# Tuning a minibinder against an archaeal ASCH domain

The target is an ASCH domain-containing protein from Archaea: MKALSLKQPWADLIVQGKKIIETRKWRTNFRGEFYIHASKSFDKKNCESFGIKNPVTGALIGKVELVNVKEYKNKKEFDEDYRKHFAKNFVRYGYLLRNIKRINPVPYKGKLNFFEVKTKHLNSV

The starting binder is a 90-residue helical minibinder: NAEADLLAAALEYFLDRINSSDASDSSKVRMFKDFMKFLEELIEETSDPELKEMVQELKEEVEELYGEFLEETEDEAAEELEEEKAKEKQ

The predicted pose of the binder on its target:
């Protein structure tokens, strides 16, 4: 199963079901279930703004499904989805997320973009 | 758009090589720089303004990913140093 690494608080907002669009400058052909990975680095100012003092980092924290990729034609169209992506700066693409599940944090080394997770390291107990 | 899909596939292929490679961190730095140089050359050689803009946006994404790679590499080095210091005090 693939994973995607994000800085906190954005990873937490996804697994809470608040952020249902991940914004990217580039599209992907990938569709399906993937882990949300909280990266080691985090956005301290935005974590404070969302009331997150000690974010989980360096771990898999949830699962979601990438169901479609939306292309935003302009900033107006992008900003209409603000409550779904929480991004202020215009980018071209939104990855539409569904079927969100929180998991107990599993320490895991992040990699760039979508990366494969070795299932032998994940115990479901 | 066929060009955008091809460029997305090229990025994914490059990142799969970075993520799966046994190469050293310095070799991966070179792989990033070679890919960014390739994208610069593609921008210069392309006459289509729309394709030129697409490749420019891709290069900016690769630059961001390179920054993330460097940050993680520095964090790992710092952790290894702290672990070595802790062992020396034992």
């Amino acid at each position: 199963m693939k994973a995607l690494s994000l800085k906190q608080p954005w990873a937490d907002l996804i697994v809470q079901g608040k952020k249902i669009i991940e914004t990217r400058k580039w599209r992907t052909n990938f569709r399906g279930e993937f882990y949300i990975h909280a990266s080691k680095s985090f956005d301290k100012k935005n974590c404070e703004s969302f009331g997150i003092k000690n974010p989980v980092t360096g771990a898999l924290i949830g699962k979601v499904e990438l169901v479609n990729v939306k292309e935003y034609k302009n900033k107006k169209e992008f900003d209409e989805d603000y409550r779904k992506h929480f991004a202020k700066n215009f980018v071209r693409y939104g990855y539409l997320l569904r079927n969100i599940k929180r998991i107990n944090p599993v320490p895991y080394k992040g990699k760039l973009n979508f990366f494969e997770v070795k299932t032998k390291h994940l115990n479901s107990v | 758009n066929a060009e955008a899909d091809l460029l997305a596939a090229a990025l994914e292929y490059f990142l799969d090589r970075i993520n799966s490679s046994d190469a050293s961190d310095s070799s991966k730095v070179r792989m990033f720089k070679d890919f960014m140089k390739f994208l610069e050359e593609l921008i210069e050689e392309t006459s289509d303004p729309e394709l030129k803009e697409m490749v420019q946006e891709l290069k900016e994404e690769v630059e961001e990913l390179y920054g993330e790679f460097l940050e993680e590499t520095e964090d790992e080095a710092a952790e290894e140093l702290e672990e070595e210091k802790a062992k020396e005090k034992q």

The site is rich in lysine and arginine, with two prominent hydrophobic side chains on separate loops. The target's W26 lies between K25 and R27, while its L112 lies between K111 and N113. The binder meets these loops mainly with helices 1 and 3, and each candidate below modifies the current lead, the best design so far. Every structure and binding outcome here is computed rather than measured.

## 1. Position 7

The first candidate swaps L to I at position 7, where the leucine rests against the target's W26. Benchmarked against the starting design, it ranks lower for predicted binding, and its placement on the target is uncertain. Isoleucine branches closer to the backbone, so it may fit the tryptophan less well.

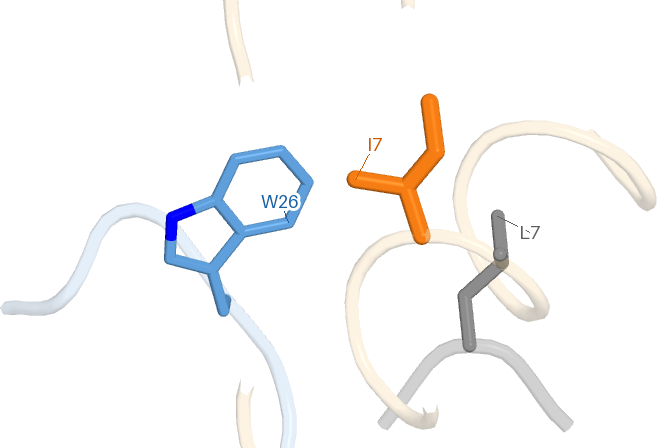
L to I at position 7 beside the target's W26, with the old side chain gray, the new one orange and target residues blue. The close-ups each come from a single predicted structure, whose polar contacts are dashed; the description keeps to bonds found in a majority of the models.

## 2. Positions 16 and 69

The swaps are D to F at position 16, which grazes the target's F114, and F to D at position 69, which leans on its L112. Introduce both and you get a predicted decline in binding. No reliable bound structure emerges. A charge is a poor partner for leucine, though either swap could be responsible.

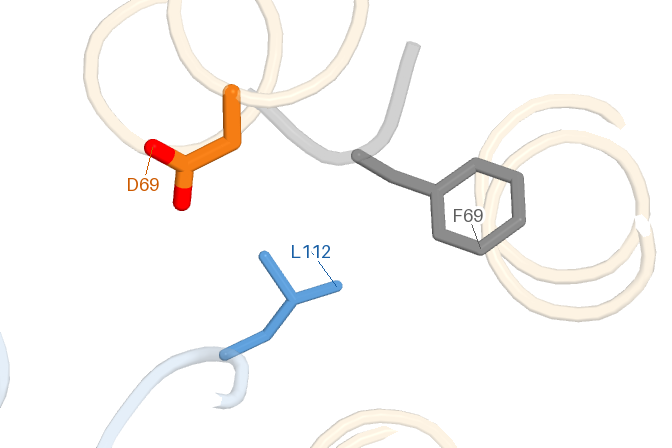
F to D at position 69 near the target's L112, with the variant laid onto the earlier pose.

## 3. Positions 8 and 53

Next come A to M at position 8, which touches the target's R27, and E to R at position 53, which has no regular partner. Predicted engagement with the target intensifies sharply, making this the current lead.

M8 stretches across the target's W26, R27, T28 and N29. R53 forms a salt bridge with the target's E71, despite lying near the positive R92. Together these appear to outweigh the loss of the binder's D5 salt bridge to R27 and its E12 hydrogen bond to T28.

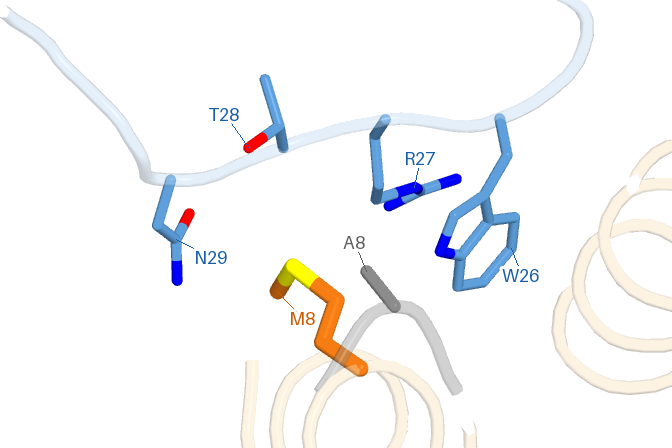
A to M at position 8, with the target's W26, R27, T28 and N29.

## 4. Positions 60 and 72

This candidate takes E to G at position 60 and E to I at position 72. The first glutamate skims the target's K25, the second its K109 and G110. With these swaps, the target is predicted to find the binder a tighter partner, and both carry forward.

G60 remains marginal, while I72 settles against the target's K111. Lysine has a long hydrocarbon stem, so a hydrophobic neighbor plausibly suits it.

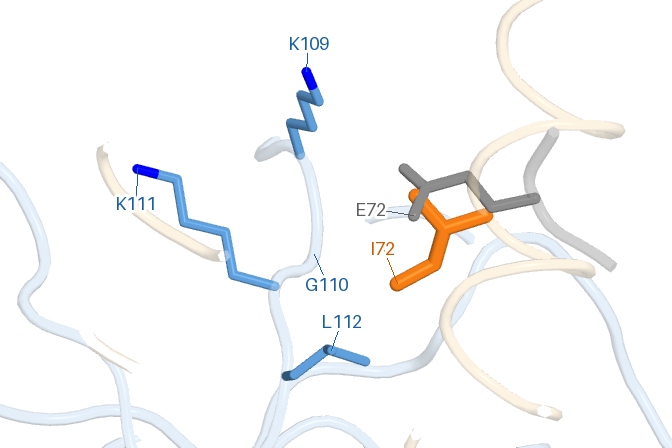
E to I at position 72, with the target's K109, G110, K111 and L112.

## 5. Positions 57, 64, 65 and 68

Helix 3 takes E to A at position 57, E to N at 64, L to I at 65 and E to K at 68. On the target, E57 touches W26, pairs with R92 and hydrogen-bonds to Y93. E64 pairs with K25, L65 contacts N113, and E68 brushes L112.

Against the current lead, the candidate ranks far lower for predicted binding. A57 and N64 keep some contact but lose their salt bridges, I65 meets L112, and K68 sits near the target's R24. Removing acids and adding a lysine probably clashes with this positive surface.

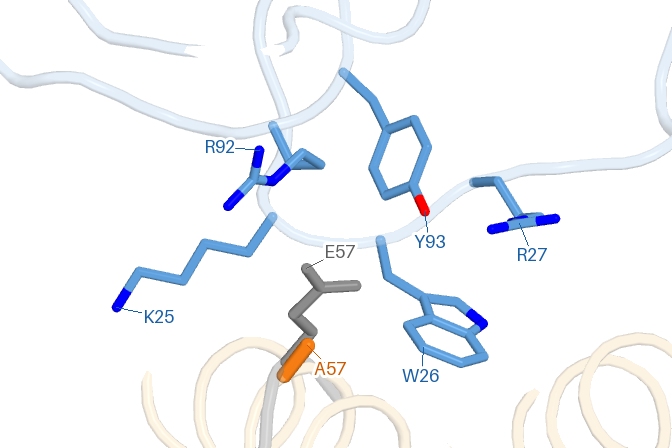
E to A at position 57, with the target's K25, W26, R27, R92 and Y93.

## 6. Positions 58, 61, 65 and 79

Here we have L to V at position 58, E to H at 61, L to V at 65 and E to P at 79. L58 and E61 flank the target's W26, and E61 also pairs with R24. L65 touches N113, and E79 pairs with K40.

The result is a steep predicted decline in binding, without a dependable pose. Losing two acids, shortening two leucines and putting proline into a helix could all contribute.

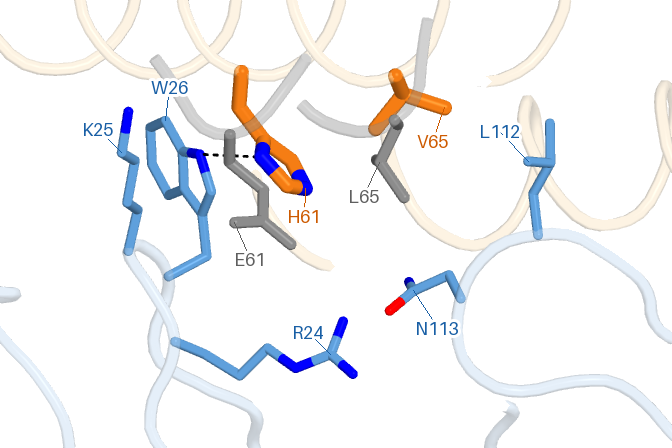
E to H at position 61 and L to V at 65, with the target's R24, K25, W26, L112 and N113.

## 7. Positions 4, 54, 64 and 76

The swaps are A to L at position 4, M to Q at 54, E to P at 64 and E to Q at 76. A4 lightly touches the target's W26 and R27, and M54 lies against W26. E64 and E76 form salt bridges with K25 and K109, respectively.

Engagement likely fades severely, and the modelled placement is unreliable. Proline in the middle of helix 3 is one suspect, along with the two missing charges.

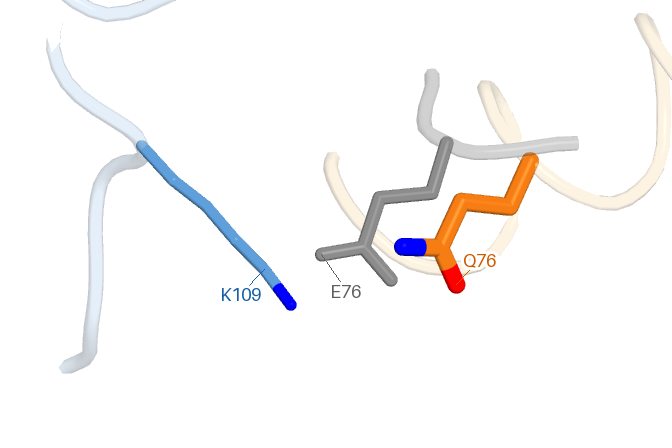
E to Q at position 76 near the target's K109, with the variant laid onto the earlier pose.

## 8. Position 57

A single swap, E to D at position 57, shortens the acid that contacts the target's W26, R92 and Y93. The target is expected to find this a tighter partner, and it becomes the current lead.

D57 gives up the Y93 hydrogen bond but keeps the W26 contact and R92 salt bridge. The binder's R53 now rests against R92 too. The shorter side chain may supply the same charge with a neater fit.

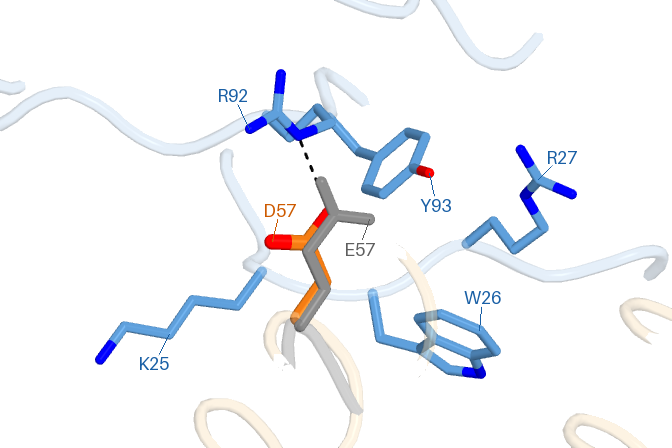
E to D at position 57, with the target's K25, W26, R27, R92 and Y93.

## 9. Positions 15 and 58

Two leucines turn aromatic: L to Y at position 15, which contacts the target's L112 and N113, and L to F at position 58, which contacts W26. The variant ranks well below the current lead for predicted binding.

Y15 keeps only N113, and F58 still meets W26. The rings may be too bulky, although the contacts alone don't explain so large a drop.

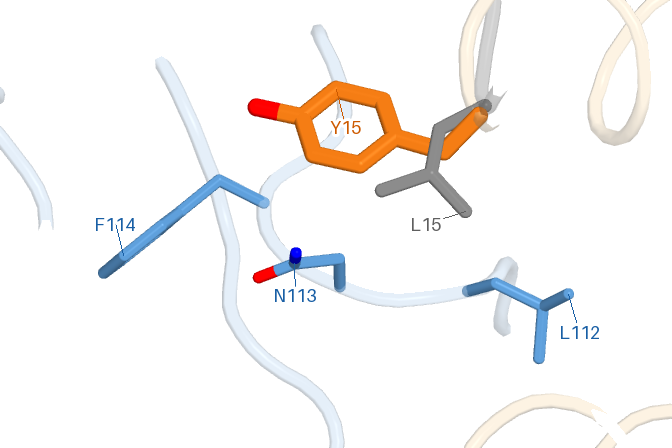
L to Y at position 15, with the target's L112, N113 and F114.

## 10. Positions 15, 65, 69 and 71

This candidate combines L to F at position 15, L to K at 65, F to W at 69 and E to S at 71. L15 and F69 press on the target's L112, and L15 also meets N113. L65 grazes both, while the binder's E71 pairs with the target's K7.

Introduce all four and predicted binding falls sharply. The binder shifts, with F15 reaching W26 as L7 loses it, though W69 stays on L112. S71 drops the salt bridge, and K65 lands beside the target's R24. Added bulk and like-charge repulsion may both matter.

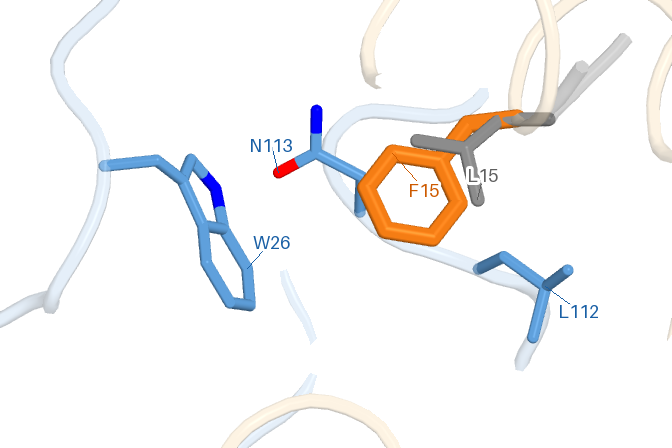
L to F at position 15, with the target's W26, L112 and N113.

## 11. Positions 11, 32, 71 and 75

Now come L to R at position 11, F to Q at 32, E to D at 71 and D to I at 75. In order, the old residues touch the target's W26, L112, K7 (through a salt bridge) and K40.

Predicted engagement weakens greatly, and no trustworthy pose is found. Making the partners of both W26 and L112 polar is a plausible cause, but the swaps can't be separated.

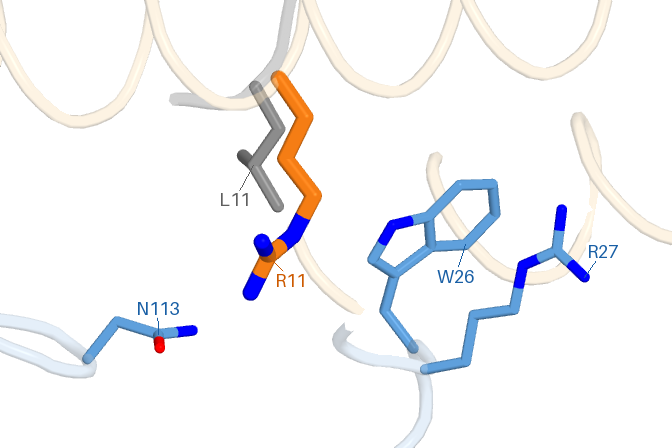
L to R at position 11, with the target's W26, R27 and N113.

## 12. Positions 4 and 70

The pair is A to V at position 4, just within reach of the target's R27, and L to F at position 70, which has no lasting target contact. The target is predicted to find this a much looser partner, with the docking left uncertain. The old contacts offer no explanation.

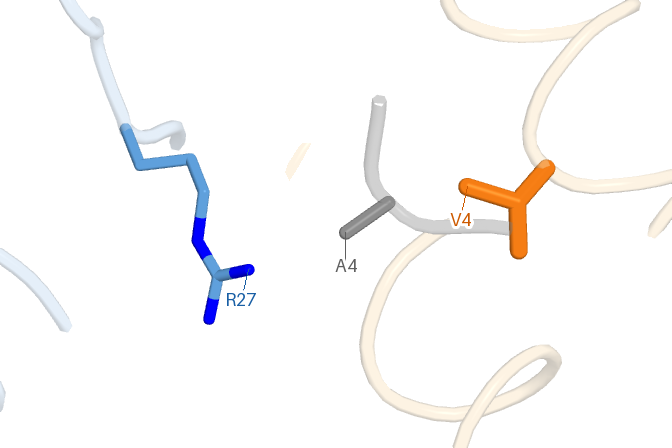
A to V at position 4 near the target's R27, with the variant laid onto the earlier pose.

## 13. Positions 7 and 57

The swaps are L to T at position 7 and D to T at position 57. Both old residues touch the target's W26, and D57 also pairs with R92.

Benchmarked against the current lead, predicted binding is far weaker, with no convincing bound arrangement. Threonine offers neither leucine's reach nor aspartate's charge, so both losses may count.

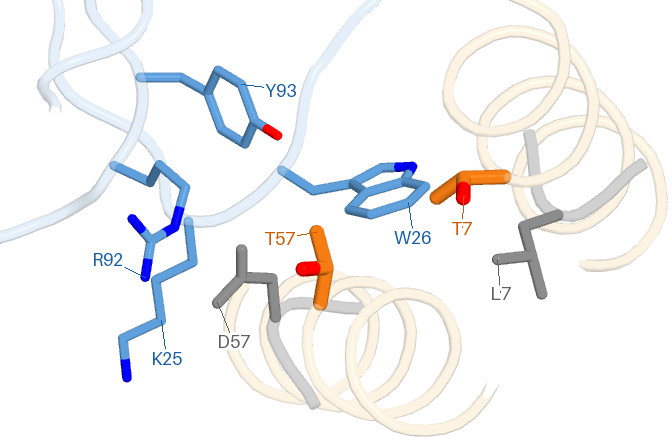
L to T at position 7 and D to T at 57, laid onto the earlier pose with the target's K25, W26, R92 and Y93.

## 14. Positions 11, 15, 54 and 76

This candidate makes L to F at position 11, L to I at 15, M to D at 54 and E to Y at 76. L11 and M54 lie against the target's W26, L15 against L112 and N113, and E76 only brushes K109.

Together they bring a predicted improvement in binding, and all four enter the current lead. F11 spans W26 and N113, while I15 keeps only N113. D54 retains W26 and adds a salt bridge to R27, and Y76 lies against K40 and K109. The wider coverage and new charge pair probably share the credit.

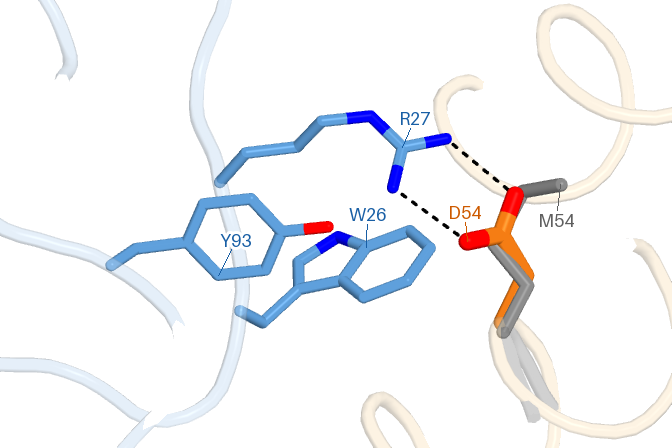
M to D at position 54, with the target's W26, R27 and Y93.

## 15. Positions 21 and 85

Next are S to D at position 21, in a loop, and K to E at position 85. Neither old residue consistently contacts the target. Engagement likely remains steady, so the current lead stays.

D21 forms salt bridges with the target's K111 and K118, while E85 finds no partner. Charge pairs at an exposed edge may gain little over contact with water.

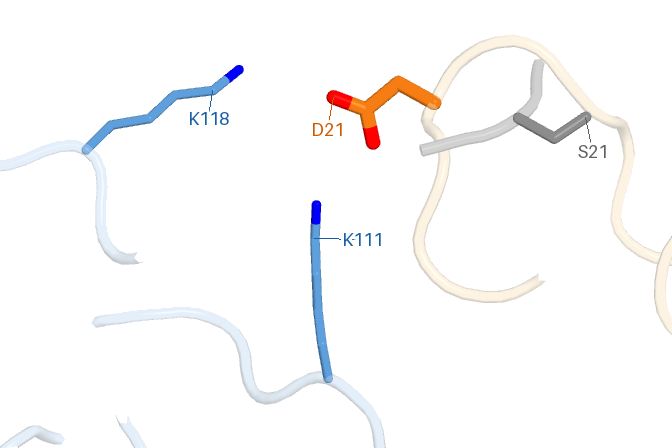
S to D at position 21, with the target's K111 and K118.

## 16. Positions 11 and 69

Two rings are replaced: F to T at position 11, which touches the target's W26 and N113, and F to A at position 69, which touches L112. The target is expected to find this a far looser partner.

T11 makes no stable contact, although A69 still meets L112. The binder's L7 also loses W26, M8 loses T28 and I72 loses K111, suggesting that the rings support the surrounding interface.

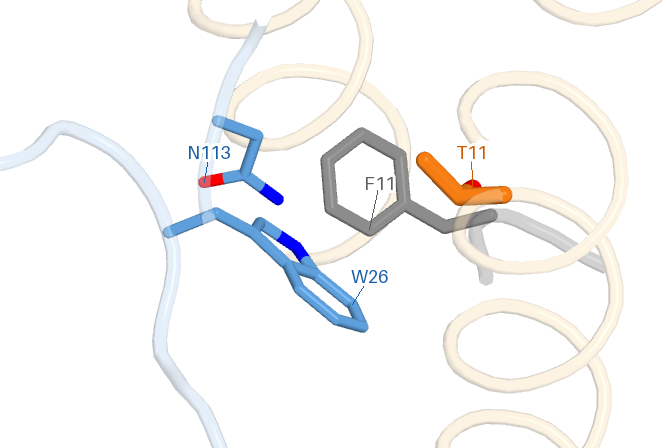
F to T at position 11, with the target's W26 and N113.

## 17. Positions 7, 53, 54 and 64

The swaps are L to G at position 7, R to H at 53, D to N at 54 and E to R at 64. L7 and D54 touch the target's W26. R53, D54 and E64 form salt bridges with its E71, R27 and K25, respectively.

This candidate ranks below the current lead for predicted binding. Those salt bridges vanish, G7 and N54 merely skim W26, and R64 lies against the target's R24. Poorer charge matching and thinner cover for W26 are likely reasons.

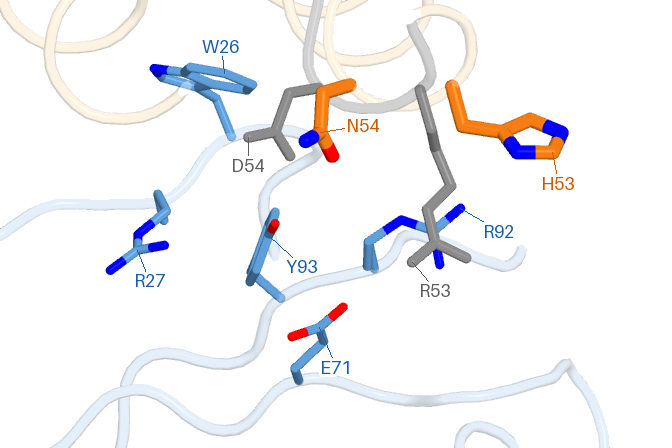
D to N at position 54 and R to H at 53, with the target's W26, R27, E71, R92 and Y93.

## 18. Positions 21 and 68

S to D at position 21, where serine has no steady partner, now accompanies E to M at position 68, which grazes the target's L112. Introduce these and you get no real shift in predicted binding, so neither is kept.

D21 pairs with the target's K111, and M68 settles on L112. The contacts don't reveal why these additions bring no gain.

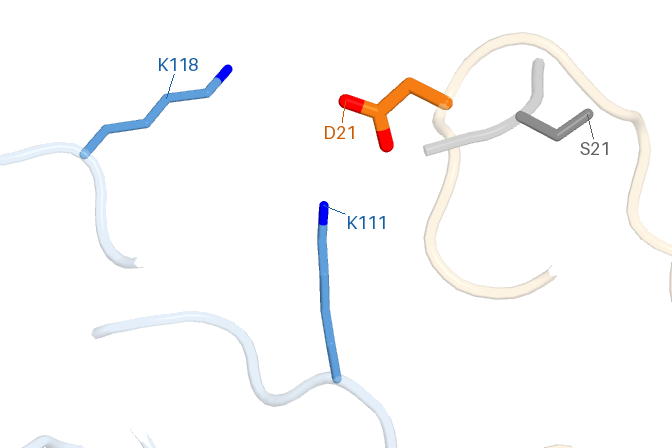
S to D at position 21, with the target's K111 and K118.

## 19. Position 4

A to V at position 4 is tried alone, where alanine lightly touches the target's R27. Predicted engagement holds about steady, and the current lead stays.

V4 makes fuller contact with R27 to no evident benefit. This points to the swap at position 70 as the trouble in candidate 12, though that was built on an earlier lead.

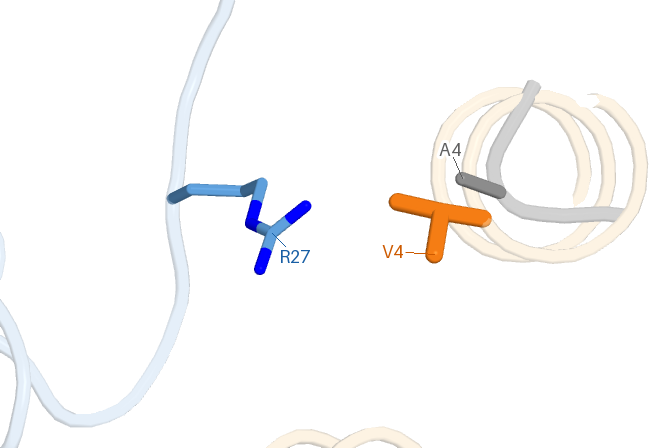
A to V at position 4, with the target's R27.

## What this target wants

Candidate 14 is the best overall, carrying the swaps from candidates 3, 4, 8 and 14. It ranks far above the start for predicted binding, with a confidently modelled interface.

Its sequence is: NAEADLLMAAFEYFIDRINSSDASDSSKVRMFKDFMKFLEELIEETSDPELKRDVQDLKGEVEELYGEFLEITEDYAAEELEEEKAKEKQ

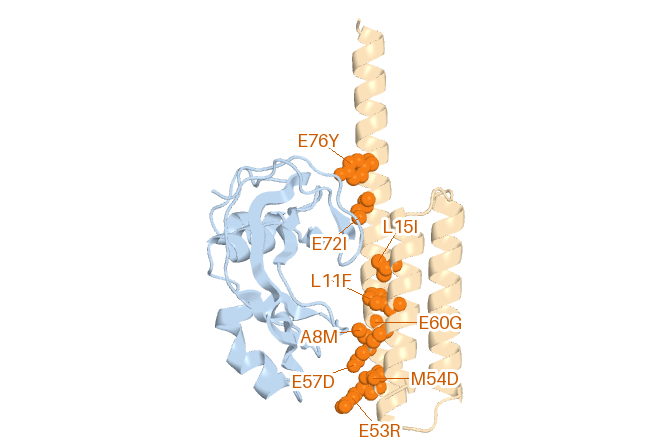
The final complex, with the target pale blue, the binder pale orange and side chains that differ from the start as orange spheres.

The predictions favor a hydrophobic cradle for the target's W26, built from the binder's L7, M8, F11 and L58. On the other loop, the binder's F32 and F69 cover L112, I15 meets N113, and N19 hydrogen-bonds to the backbone of K111 and L112.

Around these, the favored side chains match the target's charges. The binder's D54, D57, E61, E64 and E71 pair with the target's R27, R92, R24, K25 and K7, respectively, while the binder's R53 pairs with the target's E71. The binder's I72 and Y76 lie against target lysines. Most of these preferences come from grouped swaps, and only aspartate at 57 shows a predicted gain in isolation.

The predictions disfavor replacing L7, making the hydrophobic positions small or polar, removing the paired acids and placing positive charge near the target's R24. Candidates with rings at 15 or proline in helix 3 also fare poorly, while extra contacts from positions 4, 21 and 68 bring no computed advantage.